Substitutions in a nanobody directed at a Ceratobasidiaceae SAM-dependent methyltransferase

Target methyltransferase: MLLKPGGRFVGEFSGHMNCLGVRLALHEVMKKHGLDSRSLDPWYFPRAEEYAKVLESEGFEVQHTSLYPRIVTLPGSLIEFLRAFVRGSALASMGDKEAEVAMQEISDICELVMKDKNGAWAIMYVRLRFVAIKPE

Starting nanobody: QVQLQESGGGLVQPGGSLRLSCAASGSFRGIEQMGWYRQAPGKQREQVATINNDGDKYYADSVKGRFTISRDNAKNTVYLQMNSLKPEDTAVYYCNAFFLNISDLLEFSWGQGTQVTVSS

The predicted pose of the binder on its target:
Amino acid sequence: MLLKPGGRFVGEFSGHMNCLGVRLALHEVMKKHGLDSRSLDPWYFPRAEEYAKVLESEGFEVQHTSLYPRIVTLPGSLIEFLRAFVRGSALASMGDKEAEVAMQEISDICELVMKDKNGAWAIMYVRLRFVAIKPE
Amino acid sequence: QVQLQESGGGLVQPGGSLRLSCAASGSFRGIEQMGWYRQAPGKQREQVATINNDGDKYYADSVKGRFTISRDNAKNTVYLQMNSLKPEDTAVYYCNAFFLNISDLLEFSWGQGTQVTVSS
């Protein structure tokens, strides 16, 4: 992305602590199944200060970086979320039967604190928001 | 809201091919992931293939090597090329998308389904 001098670069993406409980359970279950969880975790999720340094290293003048945490209700079950975002990434090397077992294990671990009495699932949803300027 | 429109289903002989298409329309900030599921009579809906924004693809064990998922981001459309079709592939095929709505919240949507029938 090329900006004119003095131009604003504004954006947001997933930041630190995003998917916290799910990510912890994912790592524990991957290790149980003999996977190198650190190398297979696809998620970056930086701290605000960390990303500010990345922007500065690219020549930007950072005006703002911060984290905006929210508790967000999933549109369905956690297993559906895992099938959508984890099955083809962190768990890609597994066959379908083993992967379904792993995803159910992740869901079971998370259920205690992430599923409410009405059956709704929620996750920690953290956005990193930034504003940067390309100097003259 | 996101609306998903499937097309491309039909009747085909064993060994034949079909290409399914699913176009997303409506109000959203972005589509995070799209995929295909199928449901045969008397069975649970199962995941067939998915593709995310990073280009990571998943295929069910039963379709690997025969099915190919692809995406046209400019048209918000996902395709499923189904080759070497078998009677066991007979099902209603559903498109699914996970998207960020205008309030930057994660939601999903299902298409109405398209019938694929593999029979001689």

The site on the target includes a nonpolar patch formed by helical Phe81, Ala84 and Phe85, loop residue Pro75, and strand residues Val72 and Tyr125. It also takes in the Arg87–Ser89 loop and the charged residues Glu12, Arg70, Glu80, Arg83, Asp96 and Arg127. The nanobody meets it with all three binding loops (CDR1 to CDR3) and some framework residues. Numbering is sequential along each chain and follows no antibody scheme.

All structures and binding effects here are model predictions, and experiments might show otherwise. Each design makes one substitution in the working design, the best nanobody so far, and is compared with it.

The first design has tyrosine in place of Phe98, a CDR3 residue that rests against target Phe81, Ala84 and Phe85. Predicted binding is improved, and Tyr98 is carried forward. The new ring keeps Ala84 and Phe85 as partners and exchanges Phe81 for Pro75. It probably fits this part of the patch better, although no hydrogen bond to the target appears for the added hydroxyl.

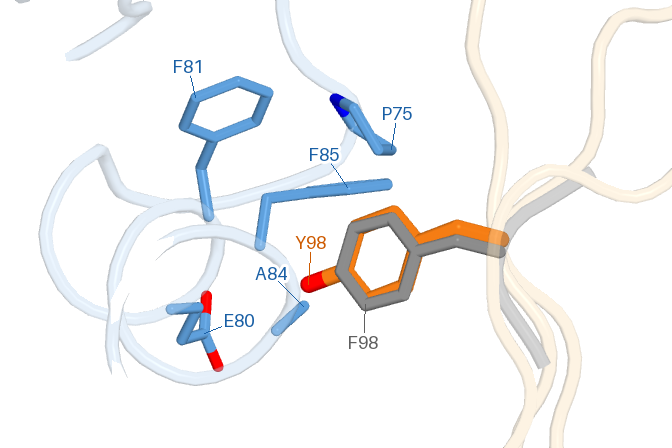
Tyrosine (orange) in place of Phe98 (gray), with target Pro75, Glu80, Phe81, Ala84 and Phe85 in blue. Throughout, dashed lines are the polar contacts of just the one model drawn; a bond that most other predictions lack is treated as absent in the text.

Also in CDR3, lysine is put in place of Glu107, which only grazes target Pro75. The substitution reduces predicted binding and is set aside. Lysine makes equally little contact, while nanobody Leu105 loses its packing against target Val72. The charge reversal may unsettle the loop, or be unwelcome at a site with several arginines.

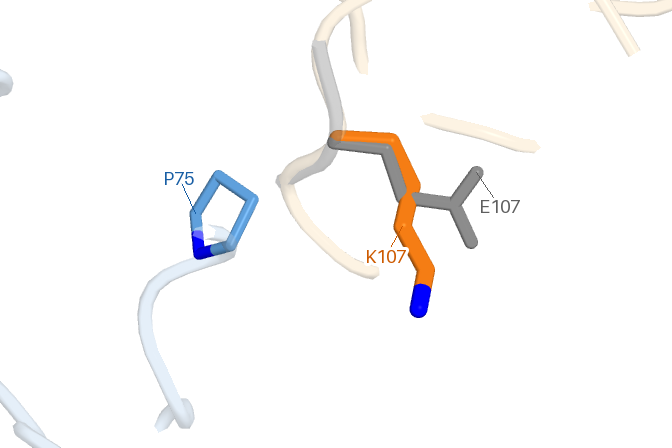
Lysine in place of Glu107, near target Pro75.

The next design has phenylalanine in place of Glu32, which lies against target Phe85 from CDR1. Predicted binding is greatly reduced, and Glu32 stays. The complex cannot be modelled reliably, so there are no contacts to explain the loss.

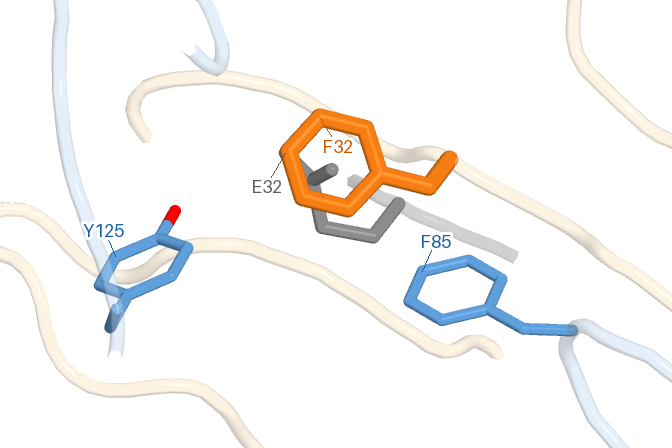
Phenylalanine in place of Glu32, with target Phe85 and Tyr125.

In CDR2, Asp56 touches target Ser89. With glutamate in its place, predicted binding is reduced, so aspartate is retained. Glutamate still touches Ser89 and carries the same charge, which suggests that its extra length or flexibility suits this loop less well.

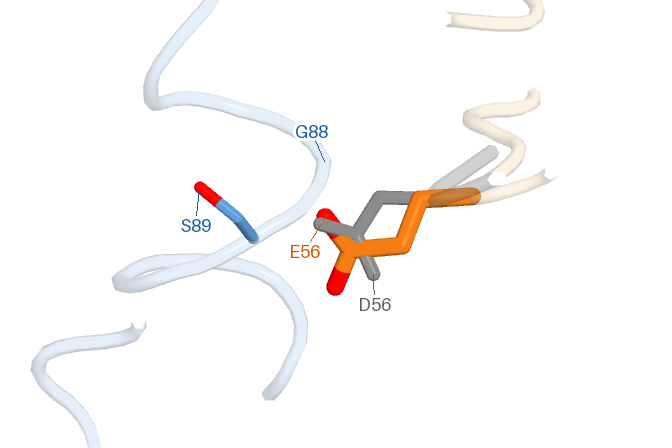
Glutamate in place of Asp56, beside target Gly88 and Ser89.

Methionine is then tried in place of Phe108, a CDR3 residue in contact with target Pro75. This improves predicted binding, and Met108 joins Tyr98 in the working design. The partner is still Pro75. A flexible nonpolar chain may settle around the proline more comfortably than a rigid aromatic ring.

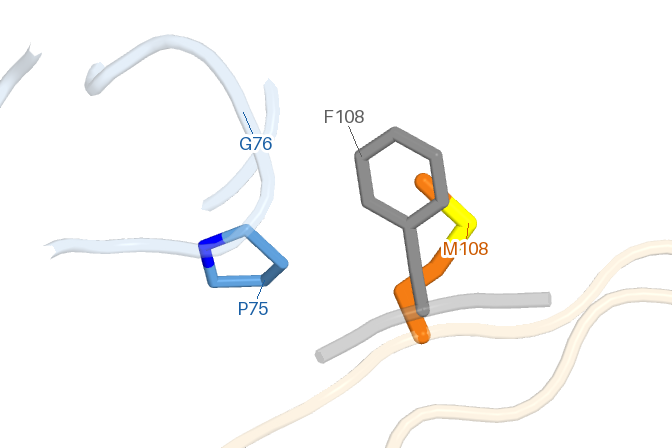
Methionine in place of Phe108, beside target Pro75 and Gly76.

On this new background, phenylalanine again goes in place of Glu32, the neighbour of target Phe85. Predicted binding is sharply reduced, and the substitution is dropped. Phe32 does meet Phe85, and nanobody Leu100 gains contact with target Tyr125. However, CDR3 residue Asp104 loses the salt bridge it makes with target Arg127 in the working design, and nearby Leu105 and Leu106 part from target Val72 and Phe81, respectively. The bulky ring seems to be accommodated at the expense of CDR3.

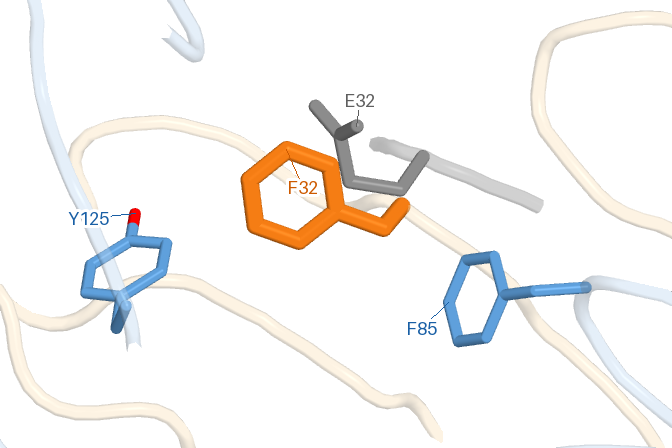
Phenylalanine in place of Glu32 on the Met108 background, with target Phe85 and Tyr125.

Another CDR1 design has alanine in place of Gln33, which hydrogen-bonds to the backbone of target Ala84 and packs against Ala84 and Phe85. Here predicted binding is reduced, and Gln33 is kept. Alanine retains only the Phe85 contact. Hydrogen bonds from nanobody Gln47 to the target Arg83 backbone, and from nanobody Tyr58 and the Asp61 backbone to target Asp96, also disappear. Nanobody Tyr37 gains a hydrogen bond to target Glu80, but nanobody Arg29 approaches the like charge of target Arg129. The glutamine probably helps to align the wider interface.

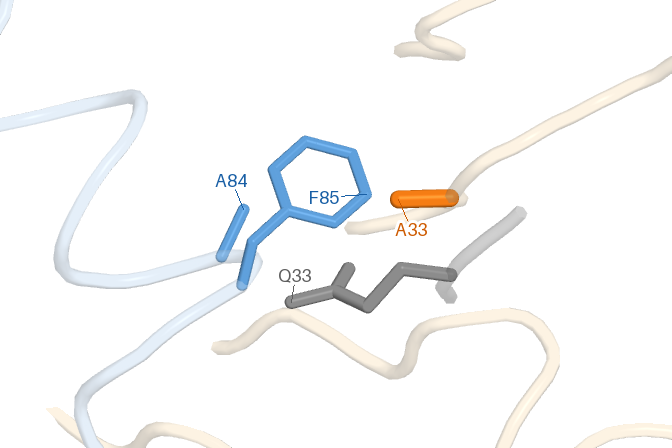
Alanine in place of Gln33, with target Ala84 and Phe85.

Asparagine in place of Asp56 removes the charge next to target Ser89. Predicted binding is essentially unchanged, and the working design stands. Asn56 hydrogen-bonds to the backbone of target Gly88, which nanobody Tyr58 now also touches, while nanobody Leu106 loses target Phe85. Taken with the glutamate result, this suggests that length matters more than charge at position 56.

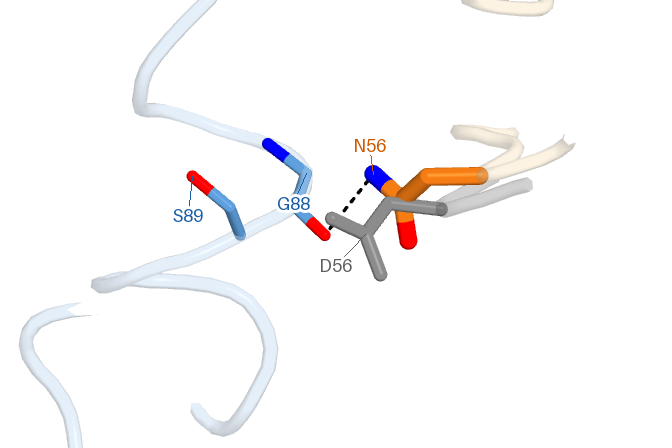
Asparagine in place of Asp56, beside target Gly88 and Ser89.

Aspartate is next put in place of Tyr58, a CDR2 residue that lies against target Arg87 and Asp96 and hydrogen-bonds to the latter. Predicted binding is greatly reduced, so Tyr58 remains. No dependable arrangement of the complex emerges. Plausibly, aspartate lacks the reach and surface of the ring and brings a repelling charge toward Asp96.

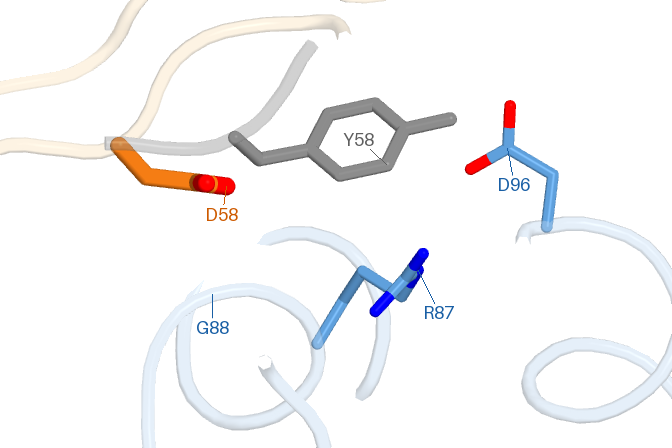
Aspartate in place of Tyr58, with target Arg87, Gly88 and Asp96.

The following design has leucine in place of Tyr98, whose ring contacts target Pro75, Ala84 and Phe85. The result is a large reduction in predicted binding, and tyrosine is kept. The nanobody's placement is too uncertain to assign contacts. Since phenylalanine and tyrosine are both accommodated, the position probably needs a broad, flat ring as well as nonpolar character.

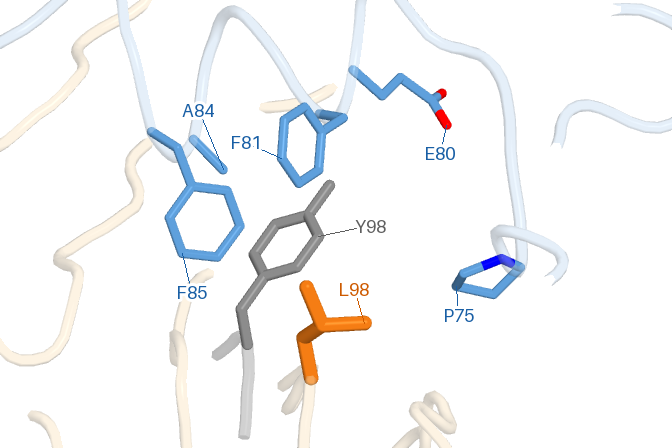
Leucine in place of Tyr98, with target Pro75, Glu80, Phe81, Ala84 and Phe85.

Isoleucine in place of Glu32 changes the CDR1 contact with target Phe85 to a branched, nonpolar one. Predicted binding is strongly reduced, and the substitution is not retained. Ile32 touches target Phe85 and Tyr125, and nanobody Leu100 also reaches Tyr125, but the whole nanobody shifts. Its Arg29 loses a salt bridge to target Glu12, its Gln47 the hydrogen bond to Arg83, and its Tyr58 the packing against Arg87. Both hydrophobic replacements at position 32 thus appear to disrupt contacts elsewhere.

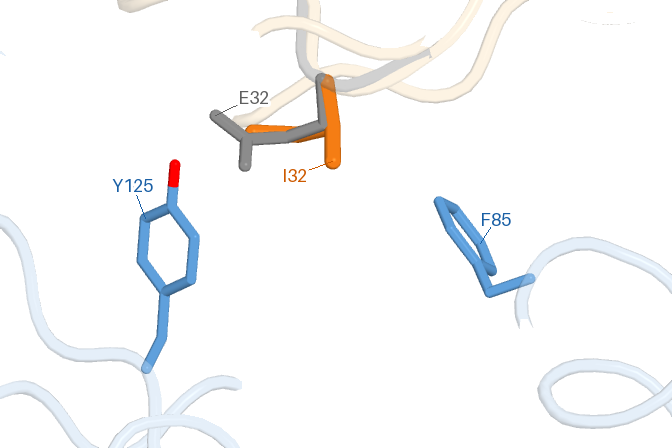
Isoleucine in place of Glu32, with target Phe85 and Tyr125 and the earlier nanobody superimposed on the new pose.

In CDR3, phenylalanine goes in place of Leu100, which has only marginal contact with target Tyr125 and Arg127. Predicted binding is about the same, and Leu100 stays. The ring packs against Tyr125, and nanobody Leu106 gains target Val72. Nanobody Asp104 is no longer near the like charge of target Glu12, but its salt bridge to Arg127 is lost, as is that from nanobody Arg29 to Glu12. The gains and losses may roughly cancel.

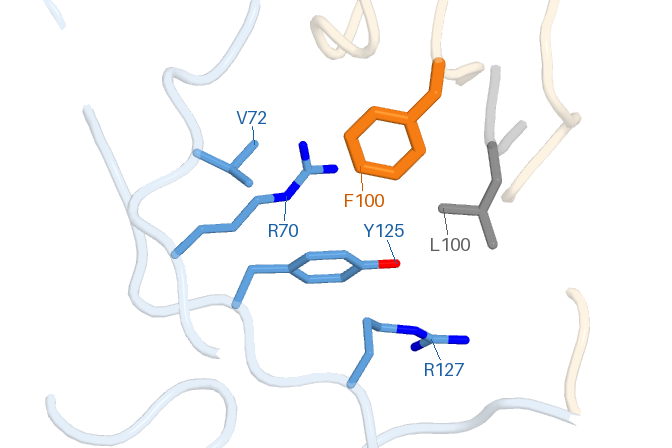
Phenylalanine in place of Leu100, with target Arg70, Val72, Tyr125 and Arg127.

Glycine is tried in place of Asp54, a CDR2 residue with no persistent target contact. Predicted binding is greatly reduced, and Asp54 is retained. Glycine makes no lasting contact either, so the interface offers no explanation. One possibility is that aspartate supports a loop shape that the more flexible glycine does not hold.

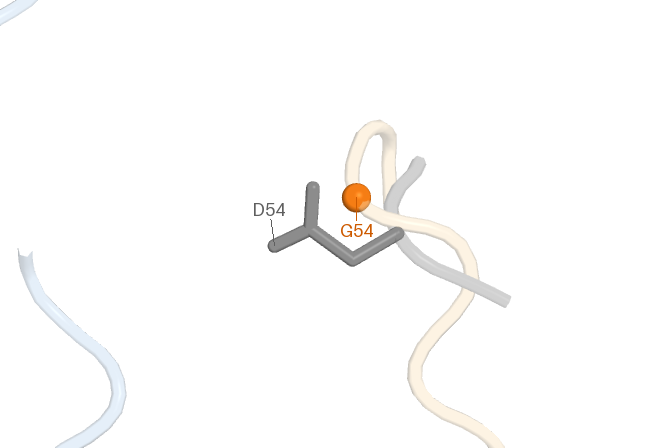
Glycine in place of Asp54, with no target residue close enough to show.

Glycine is also put in place of Tyr59, a CDR2 residue that just brushes target Asp96. This leaves predicted binding effectively unchanged, and the working design keeps tyrosine. Gly59 has no regular partner on the target, suggesting that the ring contributes little to the interface.

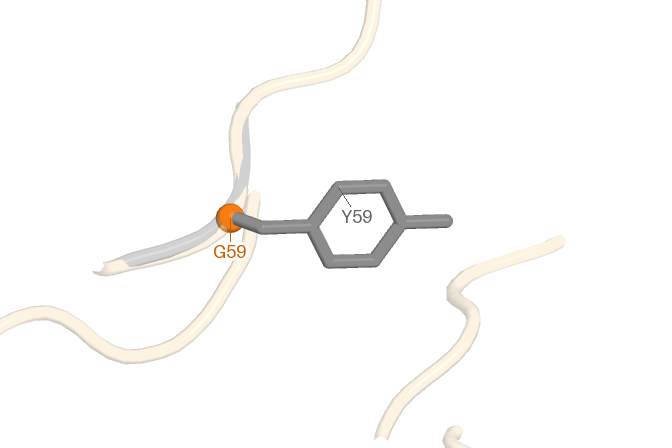
Glycine in place of Tyr59, with no target residue near enough to draw.

Threonine in place of Ser103 adds a methyl group to a CDR3 residue in light contact with target Arg70. Predicted binding shows no clear change, and serine is kept. Thr103 hydrogen-bonds to Arg70 through its backbone, apparently with little net benefit.

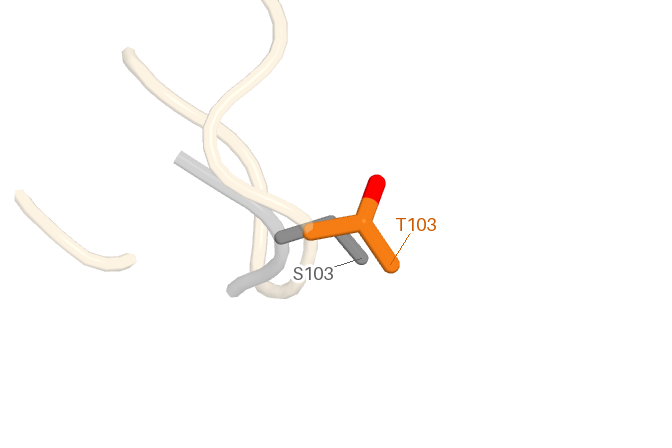
Threonine in place of Ser103, with no target residue drawn.

The best design overall has tyrosine in place of Phe98 and methionine in place of Phe108. Its predicted binding is greatly improved over the starting nanobody, and its interface is modelled with confidence.

Final nanobody: QVQLQESGGGLVQPGGSLRLSCAASGSFRGIEQMGWYRQAPGKQREQVATINNDGDKYYADSVKGRFTISRDNAKNTVYLQMNSLKPEDTAVYYCNAYFLNISDLLEMSWGQGTQVTVSS

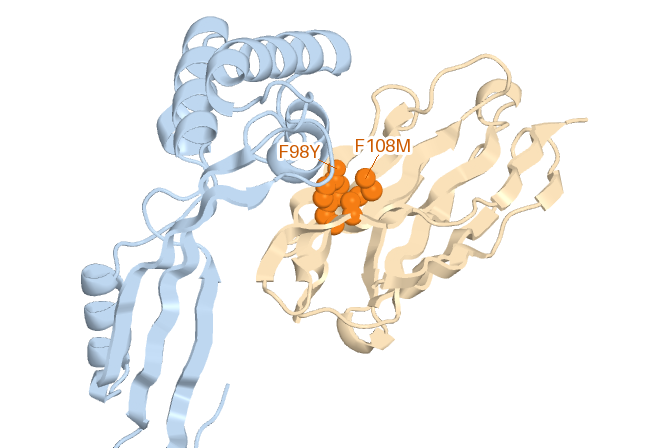
The final complex, with the target in pale blue, the nanobody in pale orange, and the Tyr98 and Met108 side chains as orange spheres.

The predictions favor a binder that covers the target's nonpolar patch with an aromatic ring at position 98, preferably tyrosine, and meets target Pro75 with a flexible methionine at 108. Nanobody Leu105 and Leu106, which are not varied here, complete that cover. Around it, the predictions favor glutamine at 33 to bond with the target Ala84 backbone, tyrosine at 58 to span target Arg87 and Asp96, glutamate at 32, and a short aspartate or asparagine at 56. The modelled interface also uses salt bridges from nanobody Arg29 and Asp104 to target Glu12 and Arg127, respectively, and hydrogen bonds from framework Gln47 and Asp61.

Nanobody positions 59, 100 and 103 tolerate the substitutions tried without clear gain. The predictions disfavor bulky hydrophobic residues at 32, alanine at 33, glutamate at 56, aspartate at 58 and leucine at 98. They also disfavor glycine at 54 and lysine at 107, even though those positions have little or no contact with the target.